The target is an aminopeptidase P family N-terminal domain-containing protein from Enterobacteriaceae.

Target sequence: MTLLASLRDWLKAQQLDAVLLSSRQNKQPHLGISTGSGYVLISRESAHILVDSRYYADVEARTQGYQLHLLDATHTLATIARQIIADEQLQTLGFEGQQVSWETAHRWQSELNAKLVSATPDVLRQIKTPEEVEKIRLACGIRRQLVLPTRANYTGRPLQCDIKSR

Starting minibinder: GSNVTKKEYEKALEEFEYYEKEHEKGIKELKKIKASPDTIEYAENLLDDAEYVDDWDEEEIVNYVRGMKNFAKFIEKQL

The two are predicted to dock like this:
């Protein structure tokens, strides 16, 4: 069963019209990359990816069966999602309530033309490859207390990614 | 794979901190003029991506800095 087919079975079981995924973990299976920005919106009949210009071409090359939307300073989640919700007449929209702040969820509820329901599809966690499992094990090991210092060893000039003050 | 040259990557590393600080200033300017909450969220999310910068390849670093440059141009148009 494909990822989208599994999600759509989940939507039916939850009696939801769509789900909005915003976490890195739940977006990655759809995008093929990890990003803190961007969104995935899956309805029973469509699949949408919203990413900015940094990732748009790479995601387009990696994905099939998704409608891609370009995020920018004037075409944001609310403007794009309101159009999708209206076009498909979506009534209910799941969101990742355990990871989205109350303030963000409250704002989304005021901006979006659908009822927000906290619901996270567990089906995404069942698609991890052996390589992904090994990366998670390594990331959770001894190094979790350290900002990764490997790029700090470049002695020619400072790198922003090596500074722990981020 | 890498679609960027070594020269592009090295330049992006040099400009990384400058454009990230300019982006933080741009967010403050957007809040000062009471820009759309969606626009502010988009801008803040771009910064949040850098939490994972140590896992990025050269193309991701170059694209991040390009995004900050594009955002700086957007802010200039608002002023």

All structures and binding changes described here are computational predictions, not experimental observations.

The first variant, D49W/D57E/Y64H, underperformed the starting design in silico. It changed one binder residue in helix 2, one in the following loop and one in helix 3. Neither sequence could be placed reliably on the target, so contacts offered no explanation, and the start remained the running best.

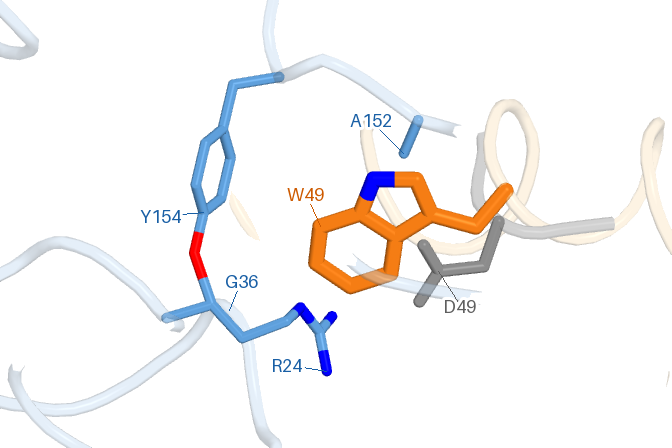
D49W near target R24, G36, A152 and Y154, with the old binder laid onto the new pose, the old side chain in gray, the new one in orange and target residues in blue. Each close-up shows one of several predicted models, with close polar atoms joined by dashes; the text follows the consensus of the predictions, so the two can differ.

E41M/N63W also scored below the start. Two polar side chains, in binder helices 2 and 3, became hydrophobic, but the binding mode stayed uncertain and the swaps were dropped.

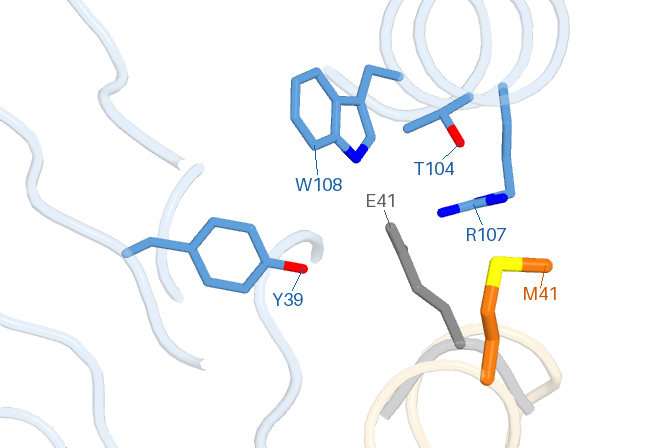
E41M with target Y39, T104, R107 and W108.

Y42M/N45Y/D49M underperformed the start in silico as well. These swaps lay on successive turns of binder helix 2, and so changed one face of it. Again there was no dependable pose to interpret.

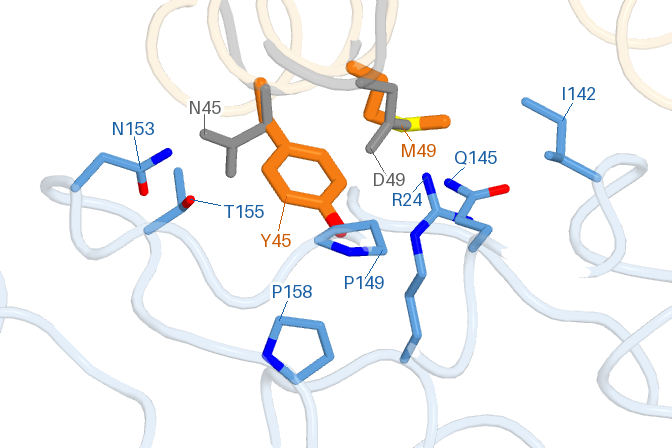
D49M and N45Y near target R24, P149, N153 and T155, with the old binder laid onto the new pose.

T39V/L46Y/D55T scored far above the start and became the running best. With these three swaps in helix 2, the binder took up a well-defined position. Its new Y46 packed against target D52, hydrogen-bonded to target S53 and used its backbone to bond with target R54. Binder V39 only grazed target A73 and T76, while binder T55 made no lasting contact.

Tyrosine offers both a broad ring and a hydroxyl, which may suit this polar target loop better than leucine does. That made Y46 the likeliest contributor, although no variant tested it alone.

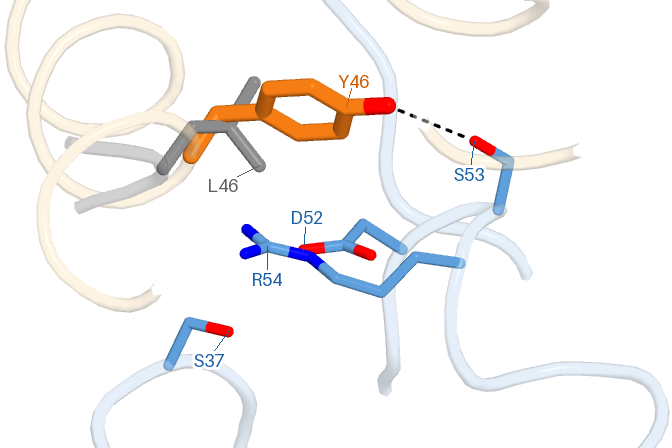
L46Y with target S37, D52, S53 and R54.

Y42V/L47F/I61V fell far below the running best in silico, and the pose became uncertain. Binder Y42, in helix 2, had rested on target L71, D72 and A73, a stretch of loop that a short valine probably could not cover. Binder L47 had only brushed target R54, and binder I61 had no stable target contact, though either swap could have disturbed the binder's own packing.

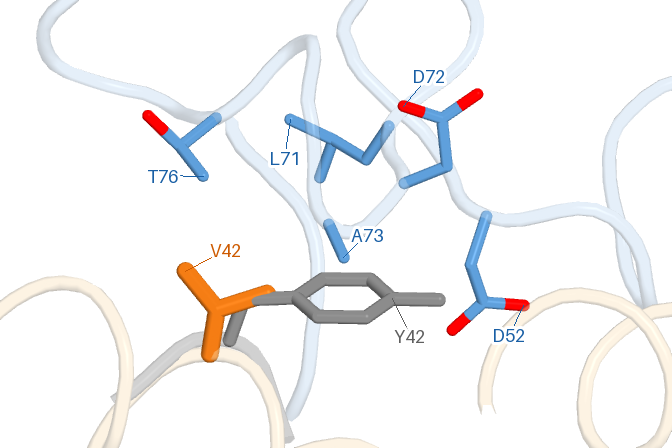
Y42V with target D52, L71, D72, A73 and T76, the variant laid onto the earlier design's pose.

With F16L/Y42R, the design again scored far below the running best and lost its defined placement. Binder F16, in helix 1, had packed against target Q160, and binder Y42 against target L71 to A73. Arginine is long and could in principle pair with target D72, but it lacks tyrosine's aromatic ring. Losing either ring may have been responsible.

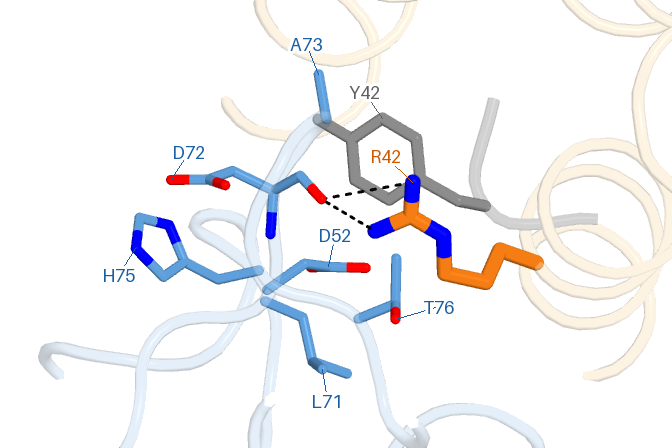
Y42R with target D52, L71, D72, A73, H75 and T76.

E59K/F74V, both in binder helix 3, underperformed the running best in silico. Binder E59 had made only glancing contact with target A57, whereas K59 formed a salt bridge with target D58. The smaller V74, however, gave up the packing of binder F74 on target A73 and T74.

The pose also shifted. Binder Y46 gained packing on target R54, and binder E60 engaged target Y55, but Y46 lost both its hydrogen bonds and binder D49 lost one to target Y55. A new salt bridge evidently did not make up for what was lost elsewhere.

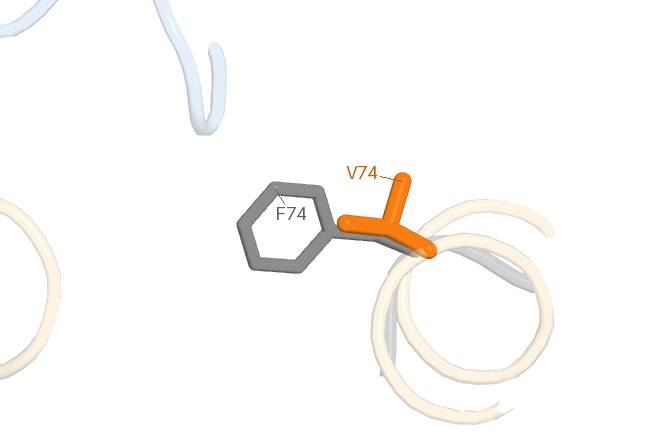
F74V, with the old binder laid onto the new pose and no target residue close enough to be drawn.

F16Y/D38K/F71M scored far below the running best, leaving no trustworthy pose. Binder D38, early in helix 2, had hydrogen-bonded to target T76 and packed against T76 and A78. It also lay near the like-charged target E111, so lysine might have seemed attractive, but lysine cannot accept hydrogen bonds as aspartate does. The other swaps altered binder F16, which had lain against target Q160, and binder F71, which had just reached target A73. The cost could not be assigned to any one of them.

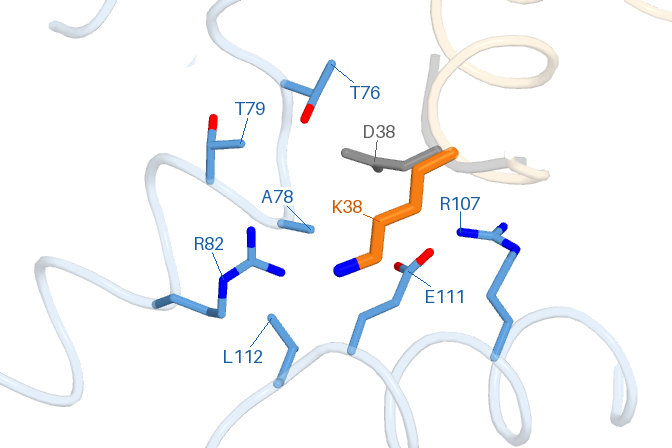
D38K with target T76, A78, R107 and E111, the variant laid onto the earlier design's pose.

N45Q/W56F outperformed the running best by a wide margin in silico and replaced it. Binder N45, in helix 2, had only skimmed target S37, Y39 and R54. Q45 hydrogen-bonded to target Y39 and, through its backbone, to target R54. Glutamine carries the same amide one carbon farther out, which plausibly supplied the reach to Y39.

In the binder loop after helix 2, W56 had packed on target R54, while F56 settled against target Y55. As the pose adjusted, binder D38 bonded to the backbone of target A78, binder V39 packed on target A73, and binder E41 bonded to target Y39. The predicted gain belonged to the two swaps jointly.

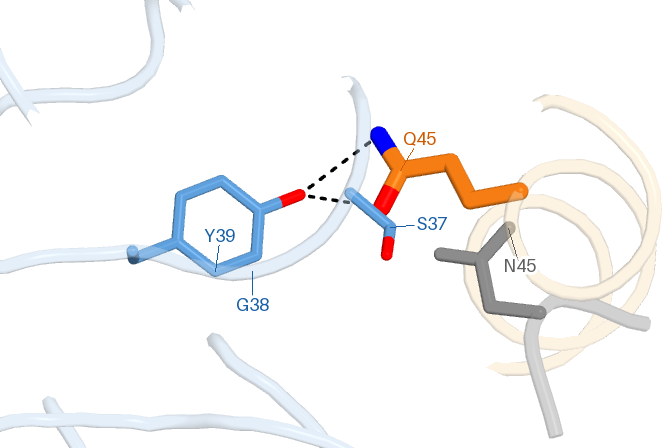
N45Q with target S37, G38 and Y39.

P37R/D38H/D54K, all in helix 2, scored far below the new running best. Binder P37 had packed on target R107, but R37 found no steady partner. Binder H38 kept some packing on target T76 and bonded to the backbone of target A73, yet lost the aspartate's hydrogen bonds to T76 and A78 and its salt bridge with R107. Binder D54 had packed on target L146, whereas K54 merely grazed target Y154.

In the shifted pose, binder D49 gained contacts with target G36 and S37, but binder V39, E41 and Y42 each lost one. Removing an acid and adding a base beside target R107 was probably unfavorable.

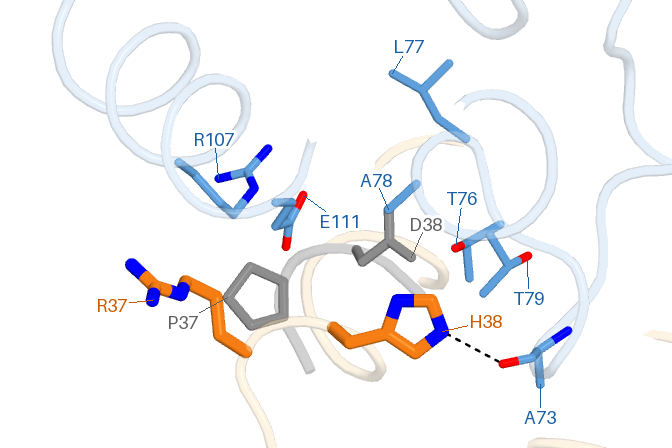
D38H and P37R with target A73, T76, A78, R107 and E111.

E20F/Y46M/D49K heavily underperformed the running best in silico, and no reliable pose remained. Binder D49 had been a hub, forming salt bridges with target R24 and R54 and hydrogen bonds with target T35, Y55 and the backbone of G36. Lysine would bring a positive charge between those arginines. The variant also removed the salt bridge from binder E20 to target R151, along with the ring and hydroxyl of binder Y46, so several losses could have added up.

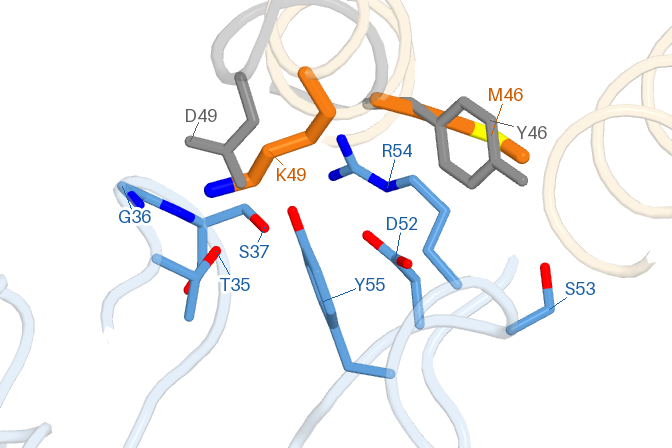
D49K and Y46M with target T35, G36, D52, S53, R54 and Y55, the variant laid onto the earlier design's pose.

E17H/Y46Q/G67Q likewise scored far below the running best and could not be placed with confidence. Binder Y46 had packed on target D52 and R54 and bonded to S53. With methionine and now glutamine appearing there in losing variants, neither greasiness nor polarity alone seemed to replace tyrosine. Binder G67, in helix 3, had lain just within reach of target S53, where a longer side chain might crowd the interface. Binder E17 had made no persistent contact.

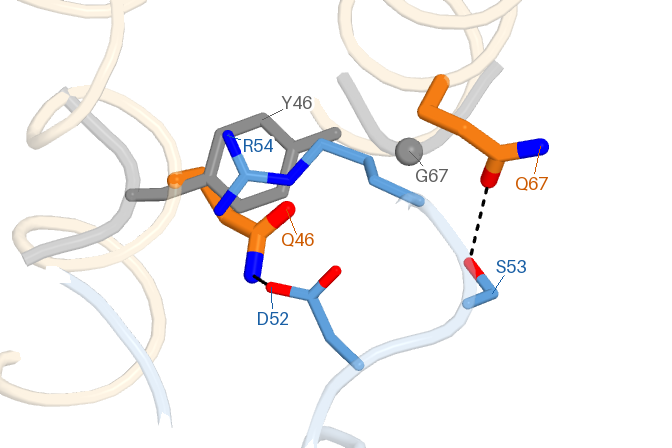
Y46Q and G67Q with target D52, S53 and R54.

For V39L/Y42L/D49V, the prediction was again far below the running best, with an unresolved pose. Leucines replaced binder V39 and Y42, which had covered target L71 to A73. Valine at binder position 49 could keep none of the aspartate's salt bridges or side-chain hydrogen bonds. That pocket appeared to need an acid, though the leucines may have shared the blame.

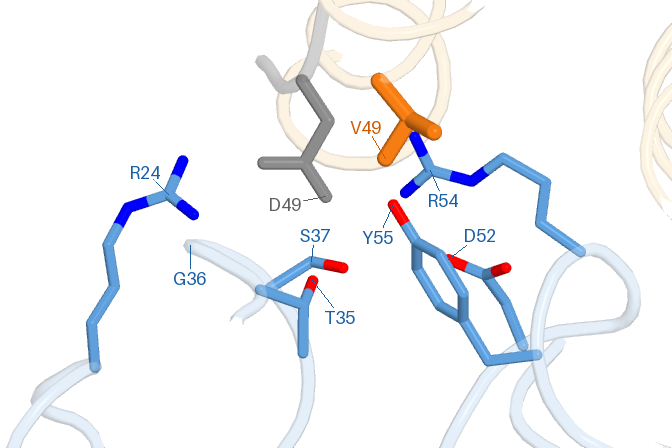
D49V with target R24, T35, G36, R54 and Y55, the variant laid onto the earlier design's pose.

E17A/N63H/Y64A underperformed the running best by a large margin in silico, and its placement was uncertain too. In helix 3, binder N63 had bonded through its backbone to target S53, and binder Y64 had packed on target R54. Alanine removed a ring that could lie against that arginine, a plausible cost. Binder E17 had no steady target contact to lose.

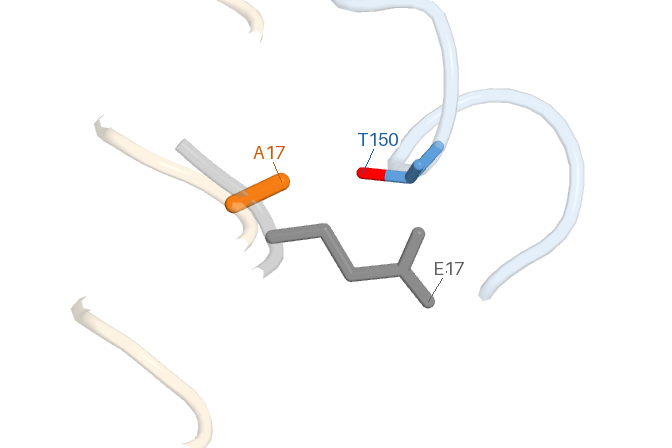
E17A near target T150, the variant laid onto the earlier design's pose.

H23N/K34G/A35I scored above the running best and was kept. Binder position 23 lay in helix 1, and positions 34 and 35 in the loop after it. None held a steady target contact before or after, so direct contacts did not explain the gain.

The swaps may have changed how helix 2 was presented, because the pose moved. Binder E41 gained a hydrogen bond to target W108 while approaching the like-charged E111, and binder Q45 bonded to the backbone of target G38. Binder P37 lost its packing on target R107, and binder D38 let go of target A78.

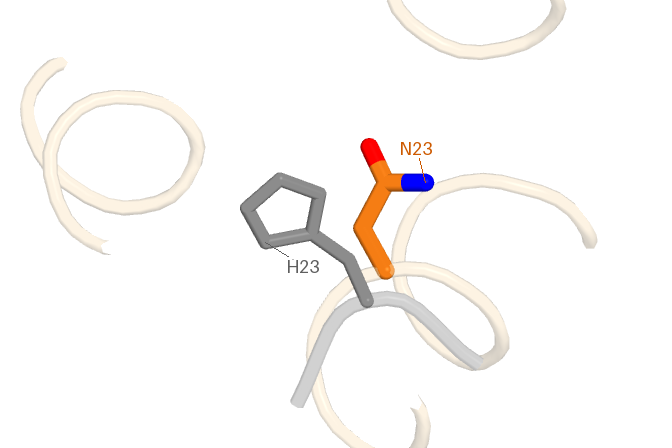
H23N, with no target residue close enough to be drawn.

The best design overall thus combined T39V/L46Y/D55T, N45Q/W56F and H23N/K34G/A35I. It scored far above the start and had a confidently predicted interface.

Final sequence: GSNVTKKEYEKALEEFEYYEKENEKGIKELKKIGISPDVIEYAEQYLDDAEYVDTFDEEEIVNYVRGMKNFAKFIEKQL

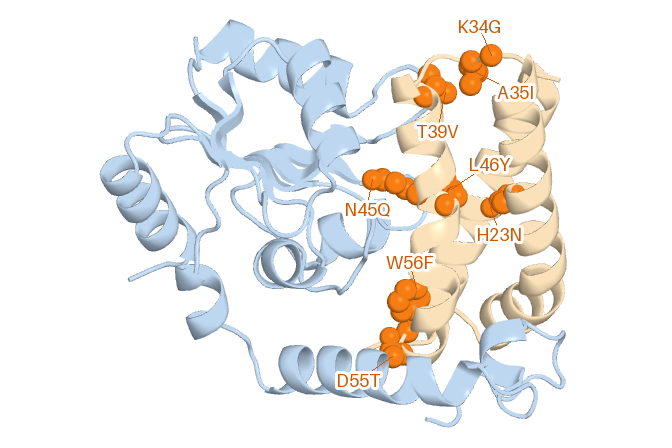
The whole final complex, with the target in pale blue, the binder in pale orange and the side chains that differ from the start as orange spheres.

The predictions favor a binder whose helix 2 lies along the target loops around T35 to G38, D52 to Y55 and L71 to T76. At its center, they favor an aspartate at binder position 49 for target R24, T35, G36 and Y55, and a glutamine at 45 for target G38 and Y39. Tyrosines at binder positions 42 and 46 cover target L71 to A73 and target D52 and R54, respectively. Nearby, the modelled interface uses acids at binder 38 and 41 for target T76, R107 and W108, a small hydrophobic residue at 39 for target A73, and aromatic rings at 56, 64 and 74 for target Y55, R54 and A73.

The predictions disfavor positive charge near target R24, R54 and R107, replacing binder D38 or D49 with non-acidic residues, and trading the interface rings for non-aromatic side chains. Because every swap was tested alongside others, these preferences are inferences, best supported at binder positions 42, 46 and 49, where several different replacements all appeared in lower-scoring variants.